Mutations of a minibinder against DNA topoisomerase IV subunit A

The binder covered a surface of β-strands and adjoining loops on DNA topoisomerase IV subunit A from Flavobacteriia, where aromatic and aliphatic side chains lay among polar and charged ones. All structures and changes in binding were computed, and none was measured.

Target sequence, possibly a single domain: MKKLLYIILPAFLLVACYSQERNCADFKTGKFRFETTIDGKTQITELTRTDSLQTETYNGKTTQASVRWLNDCEFVLKDLEATSKEEKESIHMKILTTKDNAATVEYSIVGDTHKQKGTVTKLN

Starting binder, 63 residues: MDEEIEKMLRVLEEAANKPLSVSQAMFLDFFSGYIEEAKDDPESYEKAKRLAKRFEKFLEEAQ

Predicted structure:
């Protein structure tokens, strides 16, 4: 029995633990498709994000939200056109995983414990 | 209480059939989550009611 096999096995487990690499930088700016499922129905919307602004287009209308990055993988969205209390609340966004041109995101109202998930696909 | 939750579920279903912005879809998703908890959590019930009013107005304007 080779001692090398026993050494490799623990090292392999350590590599597996950190193999969930996130490449959040690829998702900071660009054109994206946002997808989530609400009550069994898939919602799909396109958006464009710059360093500080997210522009969303739906049904021929365009809205804007400010973007403030907290760290490499987390940012806050705030609808710039909001007029009601619910619309003025900020959304905390967290990139959970990335693979190729897709990312899983988790979002919540800032200060709230309820979390929801969606998918962002970088278009191009 | 069941009647109010049923009303909110109808609002959710109708709004989910409309074109939505990213922000609207996220808040509709939060609405869905608050409705699920509303039977057992008064705070979630009140949050669901506030979002129901938002989406009722949204549906009226989408007509």
């Amino acid at each position: 029995m080779k001692k090398l096999l026993y050494i490799i096995l623990p090292a392999f487990l350590l590599v597996a633990c950190y193999s969930q690499e996130r490449n959040c930088a690829d998702f900071k700016t660009g054109k994206f498709r946002f997808e989530t499922t609400i009550d069994g129905k898939t919602q799909i919307t396109e958006l464009t994000r710059t360093d500080s602004l997210q522009t969303e287009t739906y049904n021929g209308k365009t809205t804007q939200a400010s973007v403030r990055w907290l760290n490499d993988c987390e940012f806050v969205l705030k609808d710039l056109e909001a007029t009601s209390k619910e619309e003025k609340e900020s959304i905390h966004m967290k990139i959970l995983t990335t693979k190729d041109n897709a990312a899983t995101v988790e979002y919540s109202i800032v200060g709230d414990t309820h979390k929801q998930k969606g998918t962002v696909t970088k278009l191009n | 209480m069941d009647e109010e939750i049923e009303k909110m579920l109808r609002v959710l279903e109708e709004a989910a059939n409309k074109p939505l912005s990213v922000s609207q879809a996220m808040f509709l998703d939060f609405f869905s989550g608050y409705i699920e908890e509303a039977k057992d959590d008064p705070e979630s019930y009140e949050k669901a009611k506030r979002l129901a009013k938002r989406f009722e107005k949204f549906l009226e304007e989408a007509q």

The binder's second helix supplied most of the starting interface, lying across target Phe34, Ile38, Ile91, Tyr107 and Ile109. Each variant was made from the best design so far, called the reference, and compared with it. All mutations were in the binder.

1. L12K/Y34N was predicted to bind worse than the starting design. In the first helix, Lys12 turned a packing contact with target Asp39 into a salt bridge. In the second, Asn34 scarcely reached target Asp112 and His114, whereas tyrosine had lain against both and hydrogen-bonded to Asp112. Binder Asp29 also lost hydrogen bonds. The effects of the mutations could not be separated here, and neither was kept.

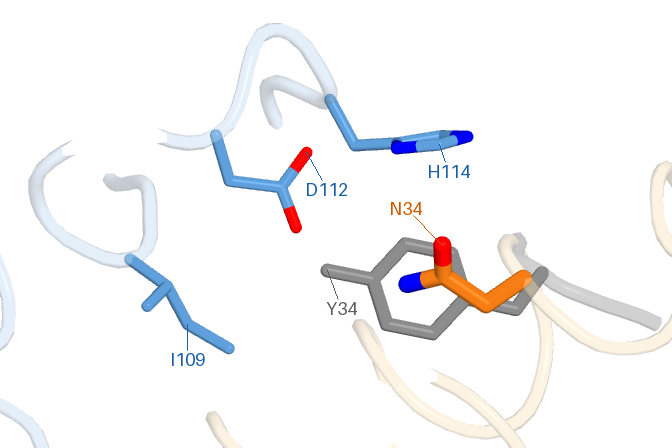
Y34N, with the old side chain in gray, the new one in orange and target Ile109, Asp112 and His114 in blue. Throughout, dashed lines are the polar contacts of just the one model drawn; some don't hold up in repeat predictions, and the text doesn't count them.

2. With V22A, predicted affinity rose, and the variant became the reference. At the start of the second helix, alanine gave up valine's contacts with target Thr45 and Leu47 but retained those with Phe34 and Glu56. Binder Ser21 gained a hydrogen bond to target Glu56, and binder Arg50 a salt bridge to target Glu89. The smaller side chain may have let the helix end settle more favorably.

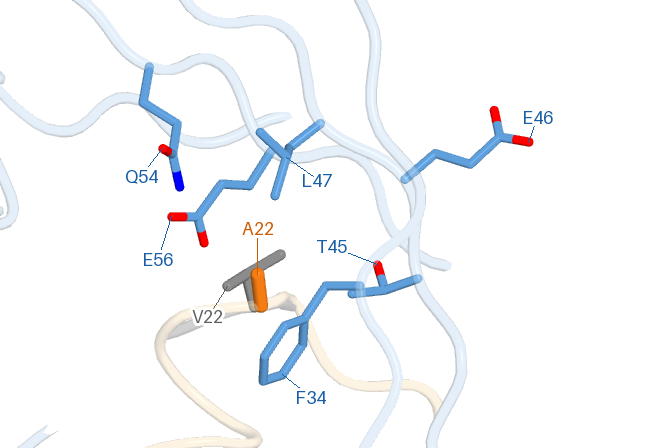
V22A beside target Phe34, Thr45, Leu47 and Glu56.

3. Y34H scored level with the reference and was not kept. Histidine preserved the hydrogen bond to target Asp112 and the packing against His114, suggesting that either polar aromatic ring could serve here.

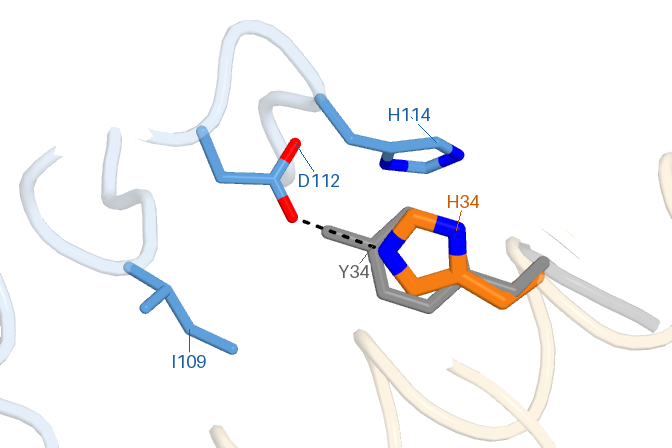
Y34H with target Ile109, Asp112 and His114.

4. A22N/D29L decreased predicted affinity and was discarded. Asn22 hydrogen-bonded to target Thr45 but no longer rested against Phe34 and Glu56, and binder Leu20, Ser21 and Ser23 lost hydrogen bonds. Midway along the second helix, Leu29 could not reproduce aspartate's hydrogen bonds to target Thr36 and Tyr107. Either change may have outweighed the contacts gained elsewhere.

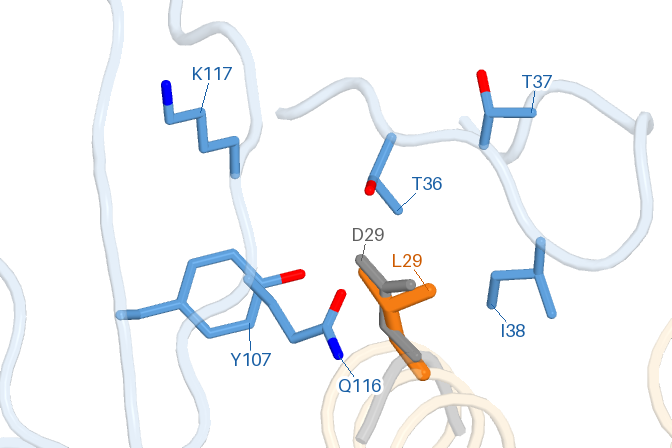
D29L among target Thr36, Ile38, Tyr107 and Gln116.

5. E37K left predicted affinity essentially unchanged, and the reference stood. Late in the second helix, lysine touched and hydrogen-bonded to target His114, as glutamate had. Histidine can donate or accept a hydrogen bond, which may explain why the charge reversal was tolerated.

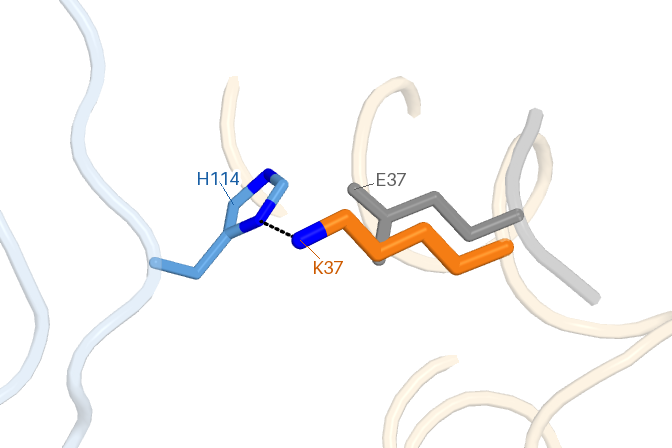
E37K next to target His114.

6. M26G/D29R scored far below the reference and was dropped. Glycine removed the second-helix side chain that had lain against target Phe34, Ile91, Met93 and Tyr107. Arg29 exchanged hydrogen bonds to target Thr36 and Tyr107 for others to the Thr37 backbone and Gln116. Lost hydrophobic packing was a plausible cause, although glycine's low helix propensity or the bulky arginine could also have contributed.

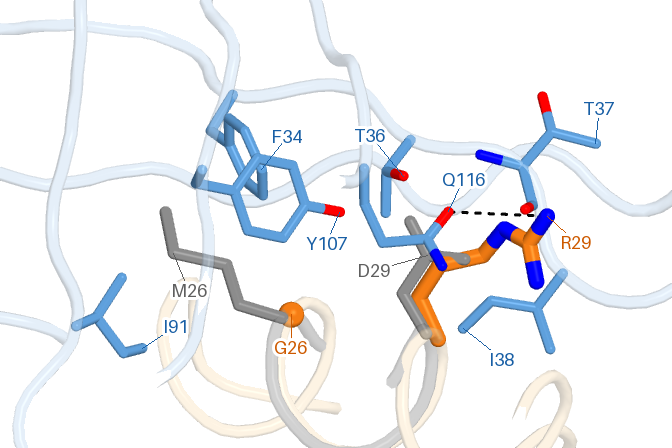
M26G/D29R with target Phe34, Thr36, Thr37, Ile91, Tyr107 and Gln116.

7. L12K alone was predicted to bind about as well as the reference and was not retained. Leucine had only grazed target Asp39 in this background, whereas lysine formed a salt bridge, perhaps offset by binder Glu36 approaching the same acidic residue. This pointed to Y34N as the likelier liability in variant 1, although the backgrounds differed at binder position 22.

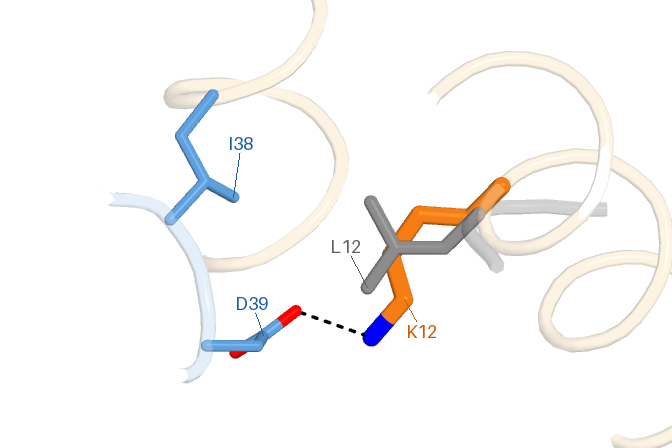
L12K near target Ile38 and Asp39.

8. S32V made no appreciable difference to predicted affinity, so serine stayed. Both side chains only skimmed target Ile38 from the second helix, and valine also brushed Asp39. The added hydrophobic surface apparently found little to cover.

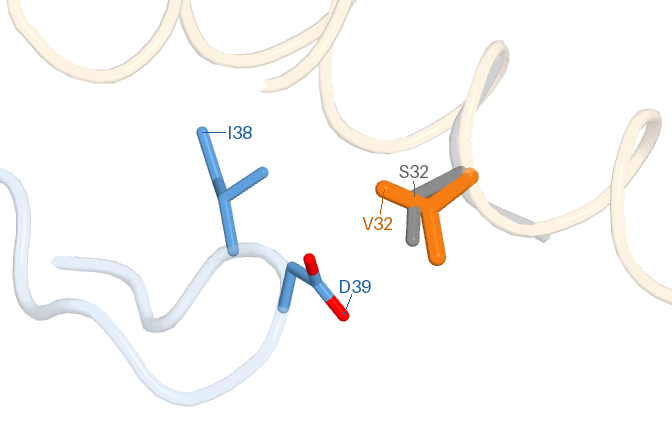
S32V alongside target Ile38 and Asp39.

9. With M26I, predicted affinity fell sharply, and methionine was kept. Isoleucine still met target Phe34, Ile91 and Tyr107 but missed Met93, while binder residues 21 to 23 lost contacts with target Glu56. A shorter, β-branched side chain seemed a poor substitute for flexible methionine, despite being hydrophobic.

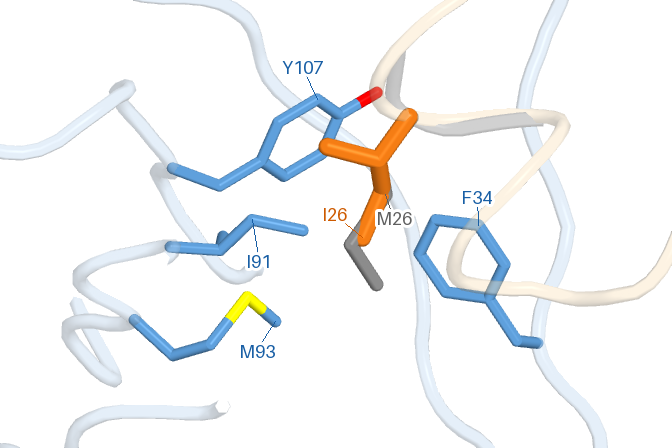
M26I facing target Phe34, Ile91, Met93 and Tyr107.

10. L20M scored about the same as the reference and was set aside. In the loop before the second helix, methionine lay against target Gln43 as leucine had. The backbone hydrogen bond to target Thr45 disappeared, possibly balanced by new packing between binder Ala25 and target Gln43.

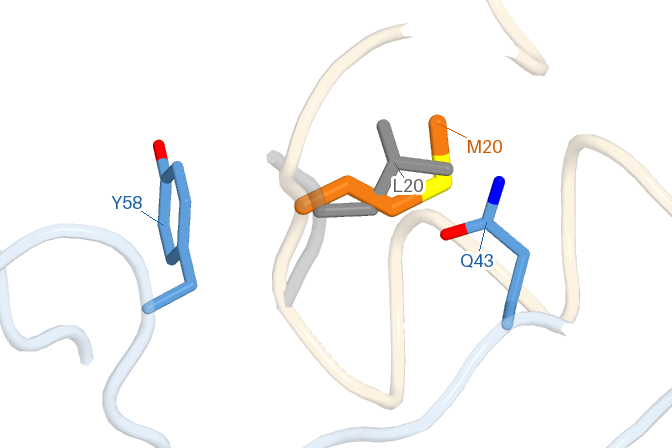
L20M with target Gln43 and Tyr58.

11. K47R/A62N was predicted to bind better and became the reference. In the third helix, Arg47 kept lysine's salt bridge to target Asp112 and added one to Glu89, which binder Arg50 relinquished. The broad guanidinium group is well suited to spanning neighboring carboxylates. Near the binder's C terminus, Asn62 hydrogen-bonded to target Lys61, where alanine had made no lasting contact. Either mutation, or both, could have produced the gain.

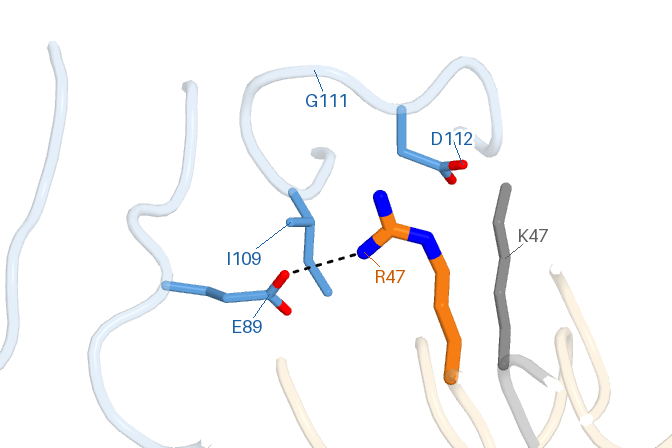
K47R among target Glu89, Ile109, Gly111 and Asp112.

12. Predicted affinity held steady with L28R, which was not adopted. In the second helix, arginine retained leucine's contact with target Ile38, reached Gln43 and hydrogen-bonded to the backbone of Thr36 and Lys41. The cost of desolvating and ordering a long, charged side chain may have canceled these additions.

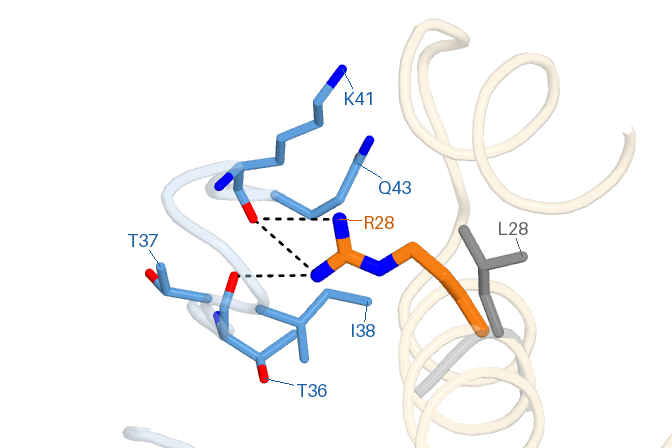
L28R beside target Thr36, Ile38, Lys41 and Gln43.

13. M26I, now in the background containing K47R/A62N, scored far below the reference and was again discarded. This time isoleucine retained all of methionine's partners, so losing target Met93 could not explain both results. Binder Phe30 lost its contact with target Ile91, but that had also happened without penalty in variant 7. The contacts did not account for the drop, leaving side-chain shape as a possible cause.

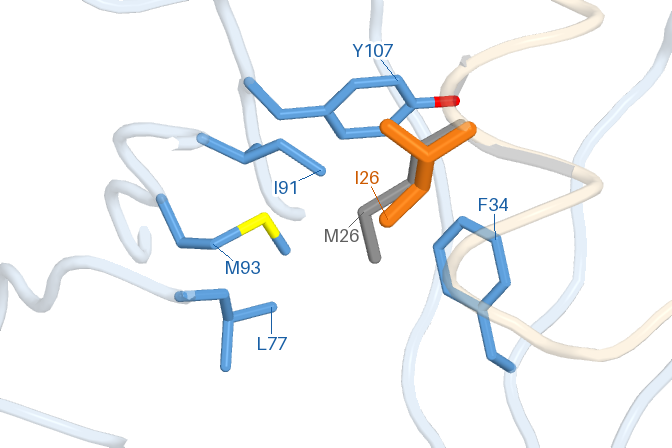
M26I with target Phe34, Leu77, Ile91, Met93 and Tyr107.

14. A25I increased predicted affinity and was carried forward as the reference. Alanine at this second-helix position had made only glancing contacts, whereas isoleucine sat against target Phe34, Gln43 and Thr45. Filling that space probably outweighed the accompanying losses, which included binder Ala22's contact with target Phe34 and binder Asp29's hydrogen bond to target Thr36.

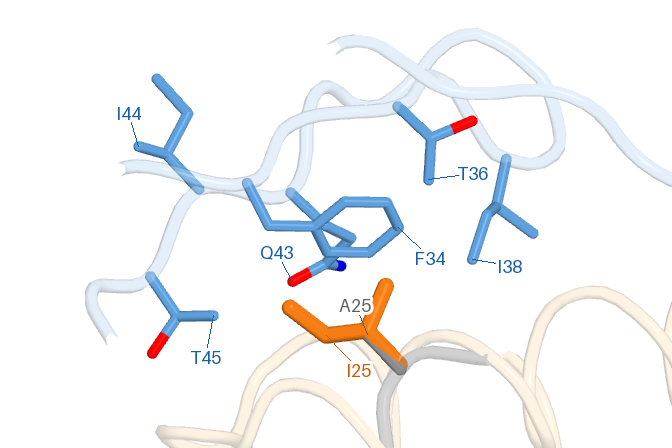
A25I facing target Phe34, Thr36, Ile38, Gln43 and Thr45.

15. N17K scored on a par with the reference and was not kept. At the end of the first helix, asparagine's hydrogen bond to target Lys41 gave way to a marginal contact, suggesting that the bond contributed little.

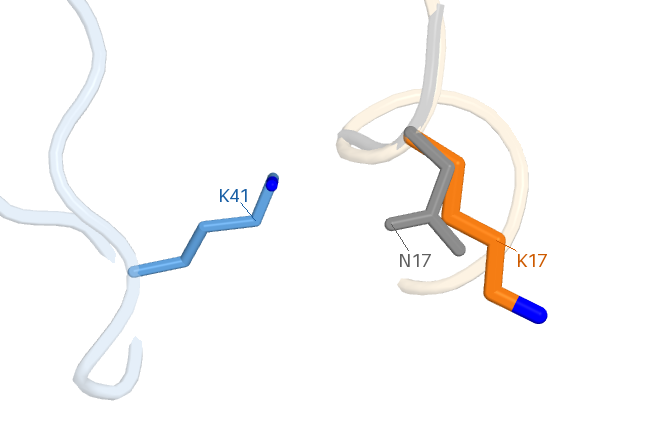
N17K near target Lys41.

16. F30E/R54K was predicted to bind far worse and was rejected. Phe30, in the second helix, had covered target Ile91, Tyr107, Ser108, Ile109 and Gln116. Glutamate lost Ile91, Tyr107 and Ser108, although it hydrogen-bonded to target His114, and binder residues 21 to 23 lost contacts with target Glu56. Binder position 54, in the third helix, hardly met the target with either side chain. Placing a charge on a hydrophobic surface was therefore the likelier cause, though F30E was not tested alone.

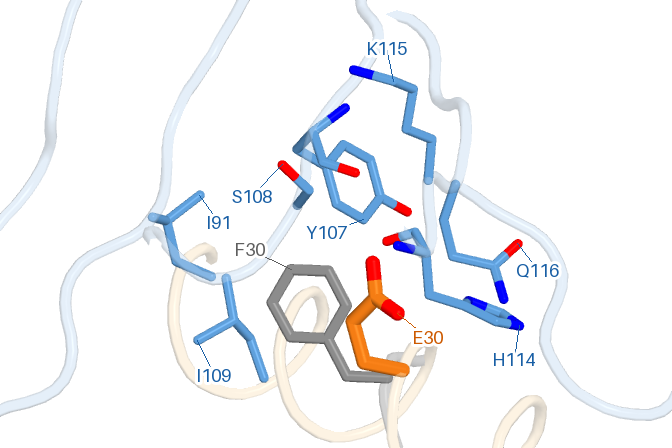
F30E among target Ile91, Tyr107, Ile109, His114 and Gln116.

17. A16Q left predicted affinity about where it was, and alanine was retained. From the first helix, glutamine preserved the backbone hydrogen bond to target Gln43 and added hydrogen bonds involving Ile38, Lys41 and Gln43. These may simply have replaced bonds to water.

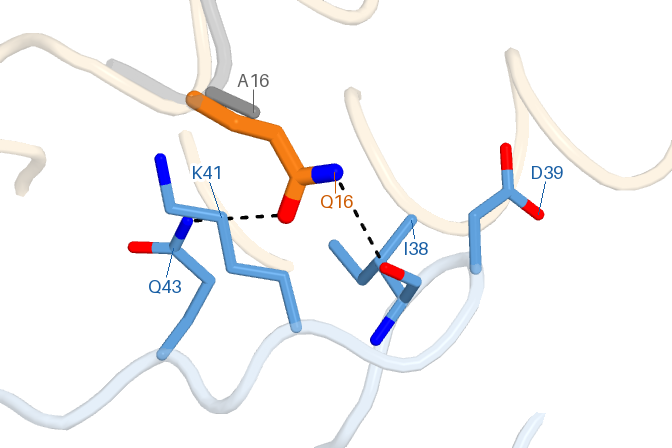
A16Q with target Ile38, Asp39, Lys41 and Gln43.

The best design was variant 14, which carried V22A/A25I/K47R/A62N. It was predicted to bind far better than the starting design, and its interface was modeled with confidence.

Final binder: MDEEIEKMLRVLEEAANKPLSASQIMFLDFFSGYIEEAKDDPESYERAKRLAKRFEKFLEENQ

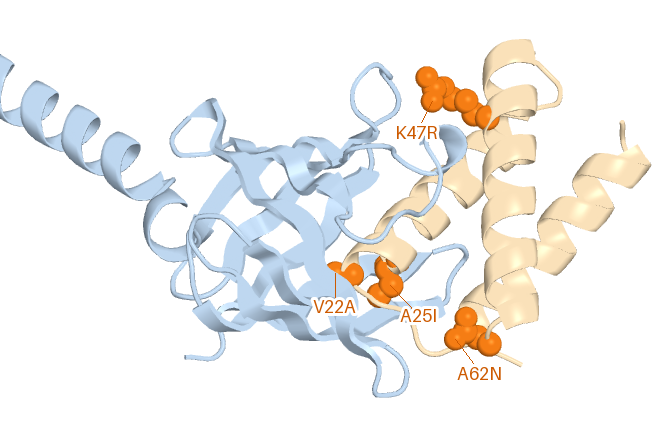
The final complex, with the target in pale blue, the binder in pale orange and the side chains that differ from the start as orange spheres.

Against this target, the predictions favored a closely fitted hydrophobic face on the binder's second helix. This meant methionine at position 26 against target Phe34, Ile91, Met93 and Tyr107, a larger aliphatic residue such as isoleucine at 25, and probably an aromatic ring at 30. Binder position 22 did best as a small alanine, with the flanking serines hydrogen-bonding to target Glu56.

Around that core, the evidence came largely from paired mutations and was less certain. It favored binder Asp29 near target Tyr107, a polar aromatic at binder position 34 beside target Asp112 and His114, and binder Arg47 with Asn62, the former bridging target Glu89 and Asp112 and the latter reaching Lys61. The predictions argued most clearly against isoleucine at binder position 26, and more tentatively against glycine there, glutamate at 30 and asparagine at 34. Extra polar contacts with the target's edge from Ile38 to Gln43 brought no predicted benefit.